# Mutating a minibinder against a STAS-like domain

The target is a STAS-like domain-containing protein from Pseudomonadota.

Target sequence: MNVGSISVTKQFSEYPAGRYRQDGKFSGEVFRDDLLAPSLKRHDVVEIDLDGAMGYGSSFLEEAFGGLVRKHHMDPKSLRKQLRFKSNDEPSLVDEIWVYIDDARA

Starting minibinder: MAEELAKLTEEQKEFLRKIGEAHEAGRRYKPSKEERARGKQLYREILEKLDDVGIEQLIEAVLAE

Here is the predicted structure of the unmutated complex.
């Protein structure tokens, strides 16, 4: 079993914000396309550490994670097997992320 | 960008300015424990007001004032 890991603060930004690439280089689309989706395609499991960032907005999270379904056509059931989250700072982010992933199929 | 900045309090703008000034100096913004806790609160408020705006654009605009 092949495990990838992504630390948002170490590999992306302490200040994630915005939805699309034109909003900025630390937006949800950038995170999804440059880090998240490539890791999901190379690994059986991807562990995502959300701790340490100043915070996450709804547009960022929906584009990064809901966009896996909408833009990369990934299956929510497969993603539940593949994604692991660490979010001790804000445990509710994980529930919010899964809402976005599930709603993107709808 | 003027409409977006008009939604922010002076404290929210100062928070962004500190980050931007550190980054322009080639340094990490290094708040104390108390400043970090307040900063998280301010960042959440900023994102609630301006959910679809990238942080770089906001910082640049604050620094240009």
């Amino acid at each position: 079993m092949n495990v990838g890991s992504i630390s948002v603060t170490k590999q992306f930004s302490e200040y994630p914000a915005g939805r699309y690439r034109q909003d900025g280089k630390f937006s949800g689309e950038v995170f999804r396309d440059d880090l998240l989706a490539p890791s999901l395609k190379r690994h059986d499991v991807v562990e995502i550490d959300l701790d340490g960032a100043m915070g996450y907005g709804s547009s960022f999270l929906e584009e990064a994670f809901g966009g896996l379904v909408r833009k990369h056509h990934m299956d929510p059931k497969s993603l539940r097997k593949q994604l692991r989250f660490k979010s001790n700072d804000e445990p509710s982010l994980v529930d919010e992320i899964w809402v976005y992933i599930d709603d993107a199929r709808a | 960008m003027a409409e977006e900045l008009a939604k922010l309090t002076e404290e929210q703008k100062e928070f962004l300015r500190k980050i931007g000034e550190a980054h322009e100096a080639g340094r990490r913004y290094k708040p104390s424990k108390e400043e970090r806790a307040r900063g998280k609160q301010l960042y959440r408020e900023i994102l609630e007001k301006l959910d679809d705006v990238g942080i770089e654009q906001l910082i640049e605009a604050v620094l240009a004032e």

All structures here are predictions, and every binding outcome is computed from them rather than measured.

## Helix 3 and the loop that follows it

Candidate 1 carries Y43F and is predicted to weaken binding relative to the starting design, our initial baseline. Phenylalanine still rests against target Y15, M54 and G55, but it lacks the hydroxyl that hydrogen-bonds to the backbone of target Y15 and P16. That loss probably matters in this setting.

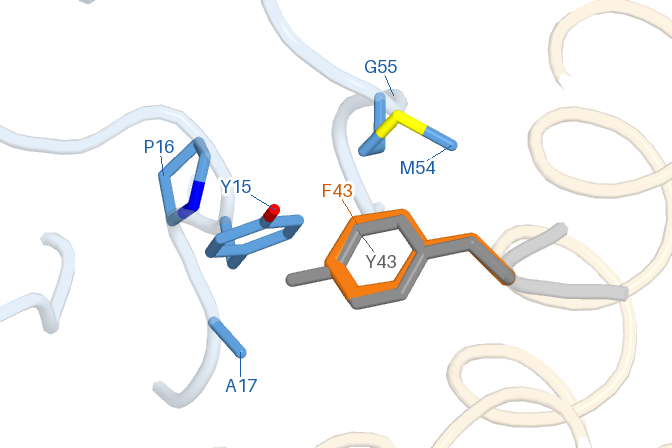
Y43F beside target Y15, P16, M54 and G55, with the old side chain gray, the new one orange and target residues blue. The close-ups each come from a single predicted structure, whose polar contacts are dashed; the text goes by what most predictions agree on, which may be fewer bonds.

With K40Y, also in helix 3, candidate 2 is predicted to impair binding. Tyrosine keeps lysine's contact with target M54 and reaches G55 and E90, but cannot form its salt bridge to target D89. Binder G54 also loses a backbone hydrogen bond to target D23, so the cost may not be purely local.

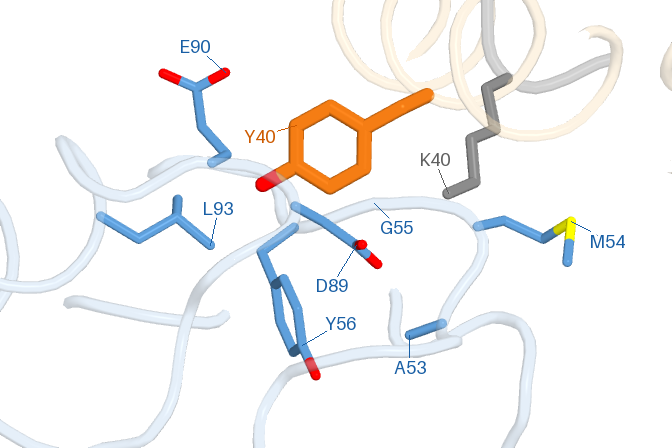
K40Y with target M54, G55, D89 and E90.

Candidate 3, D52I, is predicted to diminish binding. In this binder loop, aspartate only grazes target G18, D23 and S59, and isoleucine only grazes D23. The branched side chain finds no real packing, while binder I55 loses contact with target Y15.

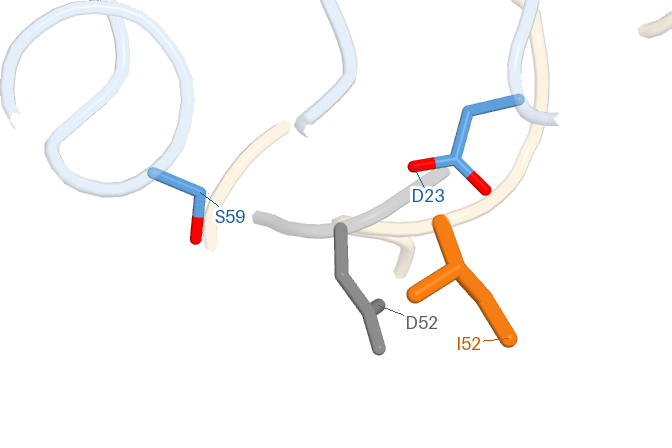
D52I near target D23 and S59.

Next door, D51E is predicted to weaken binding in candidate 4. Aspartate hydrogen-bonds to target S58 and S59, and glutamate engages the same serines. The contacts offer little explanation, though the longer side chain may fit less comfortably.

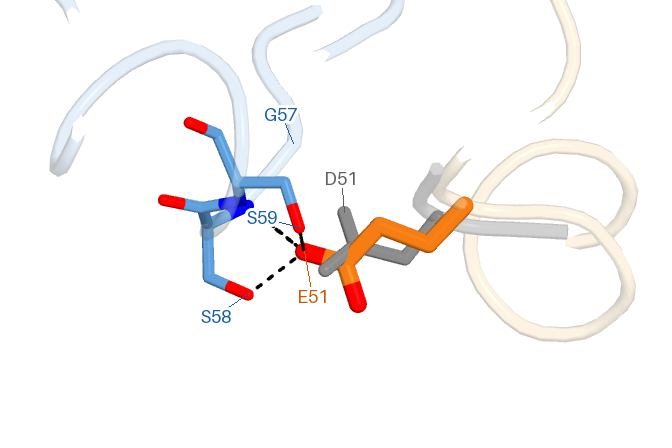
D51E with target S58 and S59.

## Helices 2 to 4 and their connecting loops

Candidate 5 combines I19Y in helix 2 with E56V in helix 4 and is predicted to impair binding. Tyrosine preserves the contact with target Y15. Valine gives up glutamate's hydrogen bond to the target K25 backbone and its contact with F26, settling against target A17 and D23. The binder shifts, separating its L47 from target Y56, and neither mutation can be blamed alone.

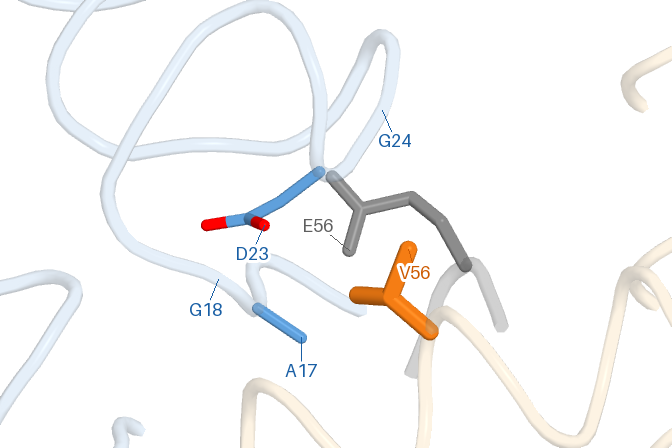
E56V with target A17, G18, D23 and G24, the old binder overlaid on the new pose.

K40H, V53I and E56D together are predicted to diminish binding in candidate 6. Histidine trades the salt bridge with target D89 for hydrogen bonds to target E90 and the A53 backbone. Binder position 53 goes from marginal contact to no steady contact. Aspartate at 56, perhaps too short, no longer holds target K25 or F26.

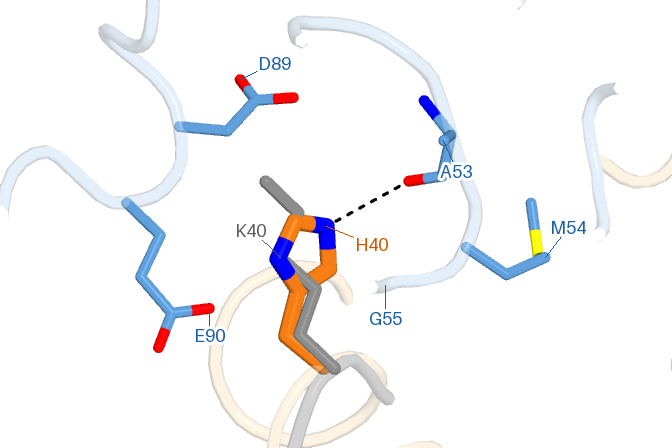
K40H with target A53, M54, D89 and E90, the old binder overlaid on the new pose.

Candidate 7 introduces L47P, which is predicted to weaken binding severely. Leucine lies against target Y56 and G57, whereas the mutant cannot be placed on the target with confidence. Proline has no backbone NH to sustain a helix, so it likely distorts helix 3 as well as removing that packing.

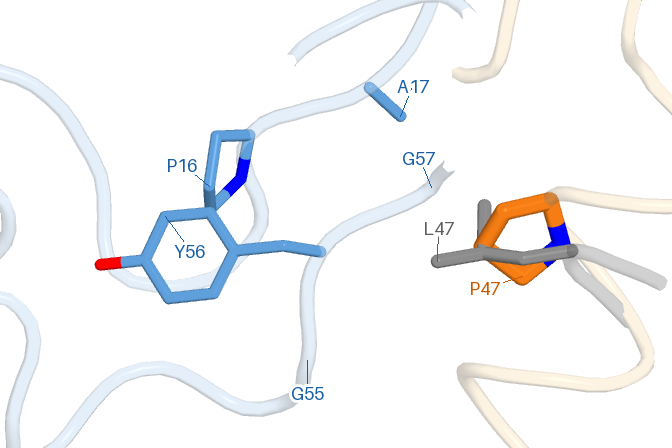
L47P near target Y56 and G57.

For candidate 8, D51Y with V53T is predicted to impair binding greatly. Tyrosine loses the hydrogen bonds to target S58 and S59 and only brushes S59, while threonine stays as peripheral as valine. The ring may be too bulky here, but its effect is not isolated.

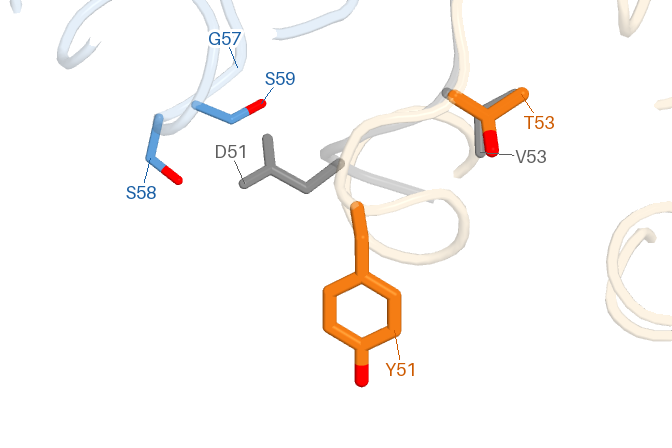
D51Y and V53T, with target G57, S58 and S59.

Candidate 9 groups I19F, R28L and Y43F and is predicted to diminish binding. Both phenylalanines keep their predecessors' packing on target Y15. However, leucine removes the salt bridge from binder loop position 28 to target E14, and binder position 43 again loses its hydrogen bonds. Either loss could contribute.

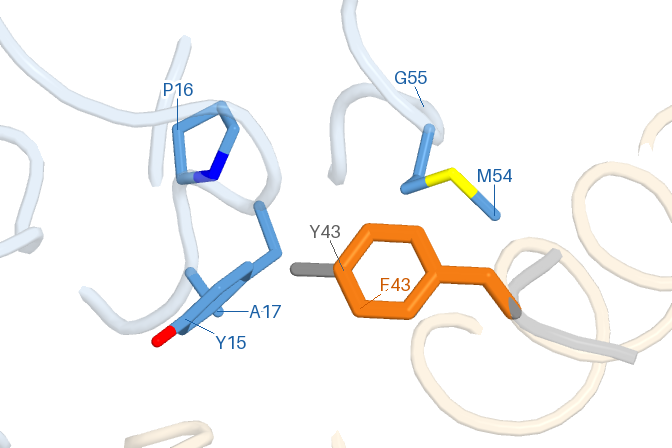
Y43F with target Y15, P16, M54 and G55.

In candidate 10, the loop mutations P31W and D52M are predicted to boost binding substantially. Proline has no steady target contact, but tryptophan hydrogen-bonds to target Y15 and covers M54. Flexible methionine reaches target R19 and Y20, which neither aspartate nor isoleucine packs against. Binder R36 also gains a salt bridge to target E14, and binder L47 meets target A17. Burying more surface at both ends of helix 3 plausibly explains the gain, although the credit cannot be divided. Both mutations carry forward in the new baseline.

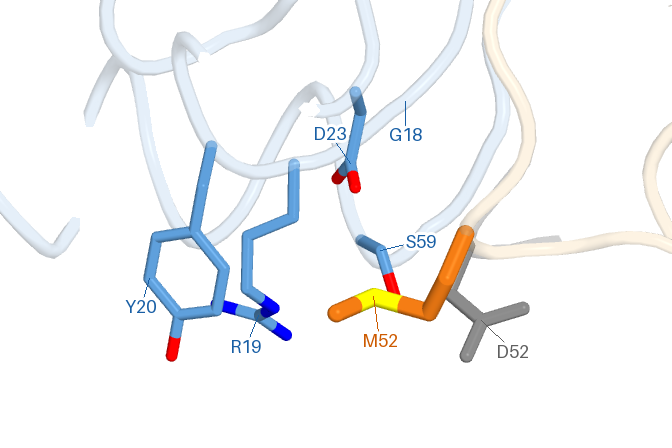
D52M with target R19, Y20, D23 and S59.

## The surface around target E14, Y15 and M54

Candidate 11 pairs R36N with G39L in helix 3 and is predicted to weaken binding sharply. Short, neutral asparagine loses arginine's salt bridge to target E14 and its hydrogen bond to the target G52 backbone. Leucine, like glycine, scarcely meets target M54. Binder W31 also loses its hydrogen bond to target Y15.

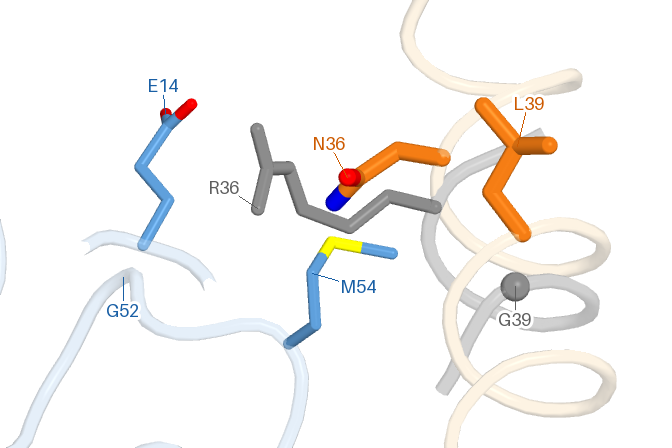
R36N and G39L with target E14, G52 and M54.

Y43F returns alone in candidate 12 and is predicted to leave binding essentially unchanged. The ring's packing survives and its hydrogen bonds disappear, as before. Perhaps the added contacts from binder W31 and M52 make the hydroxyl dispensable. Even the loss of the salt bridge between binder R36 and target E14 brings no clear penalty. The baseline keeps tyrosine.

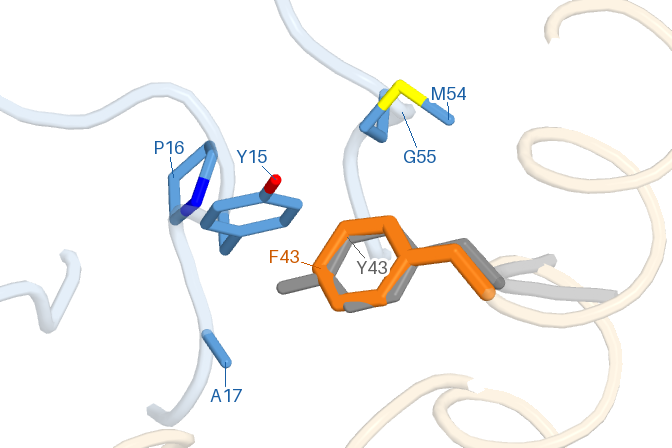
Y43F against target Y15, P16, M54 and G55.

I19M plus R36Q, candidate 13, is predicted to diminish binding greatly. Methionine maintains the packing on target Y15, but glutamine finds no steady partner, and binder W31 again loses its hydrogen bond. The parallel with candidate 11 suggests that arginine supports this whole corner beyond its salt bridge, though neither candidate changes it alone.

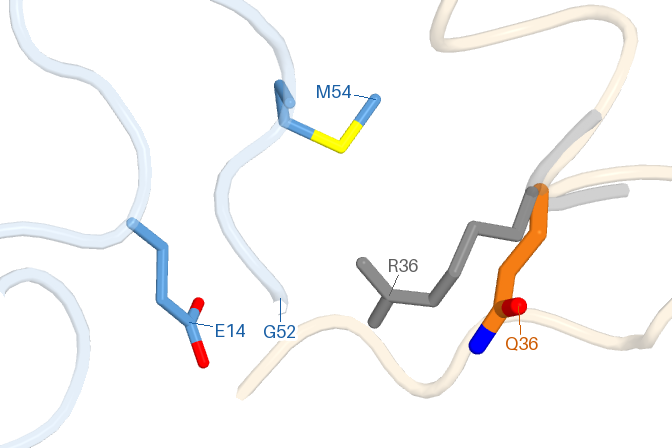
R36Q near target E14, G52 and M54.

## Positions 51 to 57 and the neighboring helices

Candidate 14 brings G39Y, D51T and M52W and is predicted to impair binding severely. No reliable bound arrangement emerges. The mutations replace the binder residues that engage target S59, R19 and Y20, and put a ring where glycine skims target M54. Crowding is plausible, but no contacts are available to confirm it.

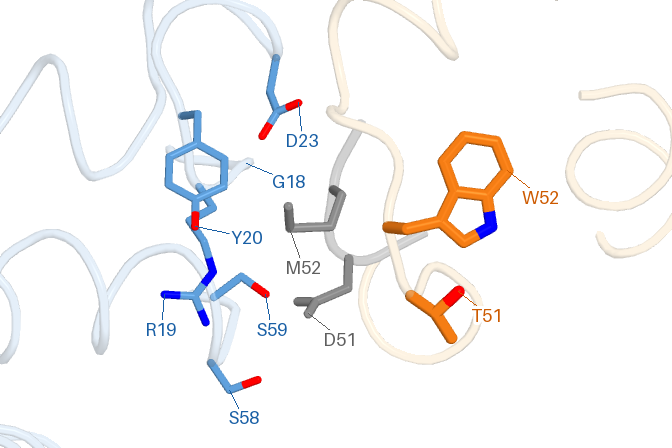
M52W and D51T with target R19, Y20, S58 and S59.

With I19N, R28K and V53M, candidate 15 is predicted to weaken binding markedly. Asparagine adds a hydrogen bond to target Y15, and the backbone at binder position 53 gains one to target G18. Yet lysine, despite its charge, does not retain arginine's salt bridge to target E14. Binder W31 and L47 also leave target M54 and A17, respectively. These losses seem to outweigh the new polar contacts.

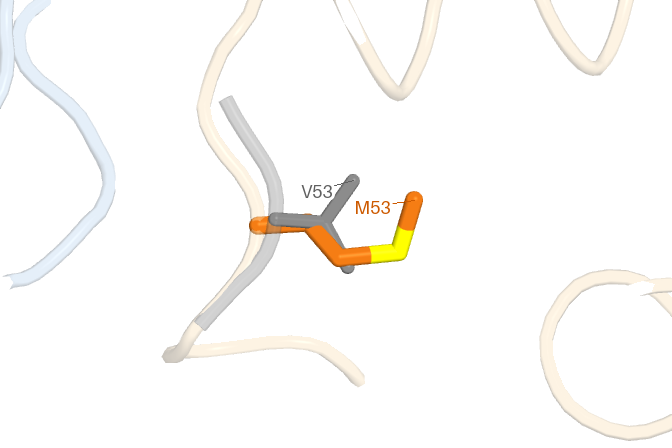
V53M, with no target residue close enough to be drawn.

Candidate 16, comprising I19V, Y43H and D51N, is predicted to diminish binding drastically. Its placement is too uncertain to read contacts from. Valine and histidine shrink side chains that lie against target Y15, which may undermine the hydrophobic center, while asparagine removes the charge beside target S59.

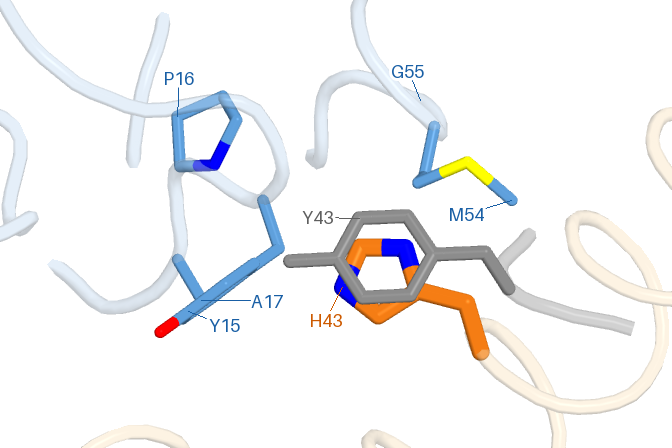
Y43H near target Y15, P16, M54 and G55.

On its own, D51N in candidate 17 is predicted to leave binding about the same, and the baseline stands. The residue still touches target S59 and hydrogen-bonds to it through the binder backbone. The negative charge therefore appears unnecessary, pointing toward the other mutations as the trouble in candidate 16.

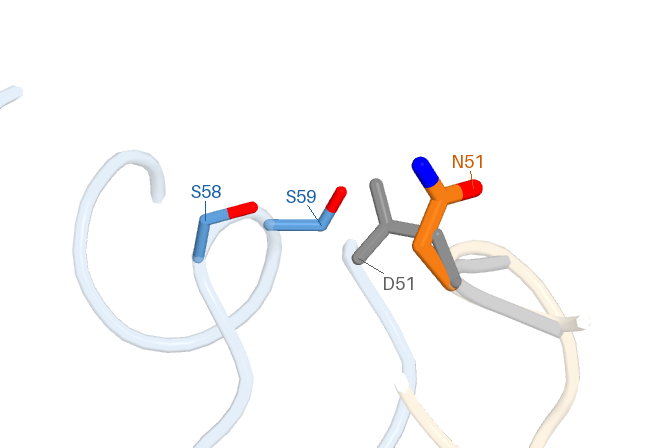
D51N with target S58 and S59.

Candidate 18 places proline at the same site, and D51P is predicted to strengthen binding. The hydrogen bonds to target S59 vanish, leaving only glancing contact with target G18, R19 and S59, so the contacts do not explain the gain. Unlike in helix 3, proline's rigidity may help here by presetting the loop that carries binder M52. This becomes the baseline.

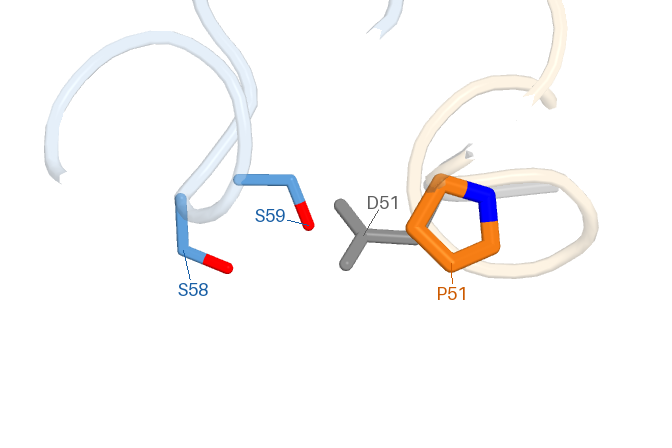
D51P near target S58 and S59.

Candidate 19 combines Q12A, Y43F and Q57H and is predicted to improve binding. Binder position 12, in helix 2, has no steady target contact before or after. Phenylalanine keeps the ring's packing without the hydrogen bonds, and histidine in helix 4 preserves glutamine's hydrogen bond to the target D23 backbone. Elsewhere, binder F15 gains contact with target Y15, and binder R28 hydrogen-bonds to target T9. These additions may explain the result, but no single mutation earns the credit. All three are retained.

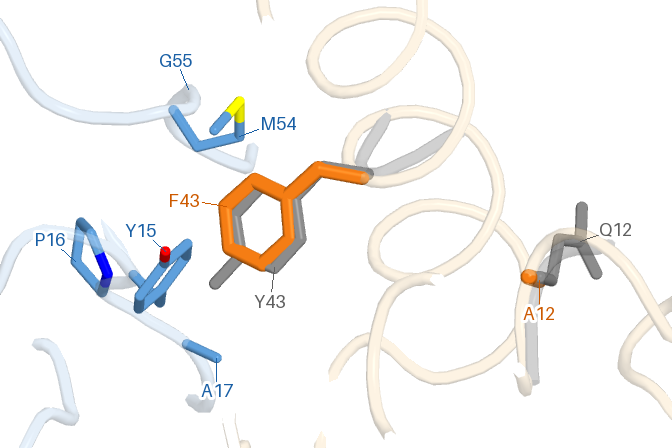
Y43F and Q12A, with target Y15, P16, M54 and G55.

## What the target favors

Candidate 19 is the best design overall. It carries Q12A, P31W, Y43F, D51P, D52M and Q57H, has a confidently modelled interface, and is predicted to bind far better than the starting design.

Final sequence: MAEELAKLTEEAKEFLRKIGEAHEAGRRYKWSKEERARGKQLFREILEKLPMVGIEHLIEAVLAE

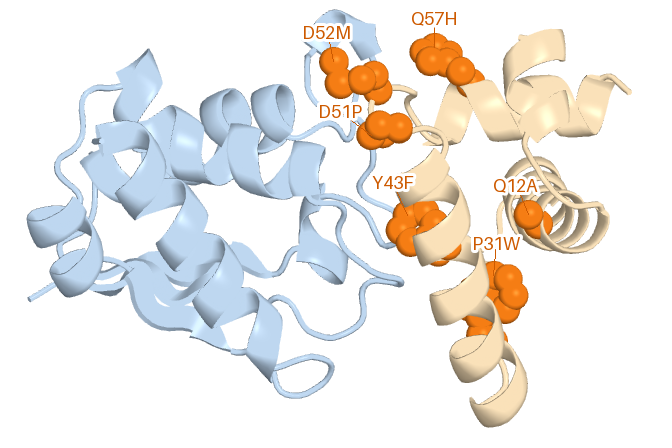
The final complex, with the target pale blue, the binder pale orange and side chains that differ from the start as orange spheres.

The predictions favor hydrophobic coverage of target Y15 and M54. Binder F15, W31 and F43 contact both, I19 and I55 add to the packing on Y15, and K40 lies against M54. Binder position 43 suits an aromatic ring, whose hydroxyl appears optional once W31 and M52 are present. Binder L47 extends this surface to target A17, Y56 and G57.

Around that center, the models favor arginines at binder positions 28 and 36, both pairing with target E14. In the loop after helix 3, they prefer proline at 51 and a long, flexible hydrophobic residue at 52 that reaches target R19 and Y20. Binder G54, E56 and H57 supply hydrogen bonds to the target backbone at D23 and K25.

The predictions discourage proline at binder position 47, tyrosine at 40, glutamate at 51 and isoleucine at 52. Less certainly, because these changes only occur in combinations, they also disfavor replacing either arginine, shortening E56, or putting large rings at 39, 51 and 52.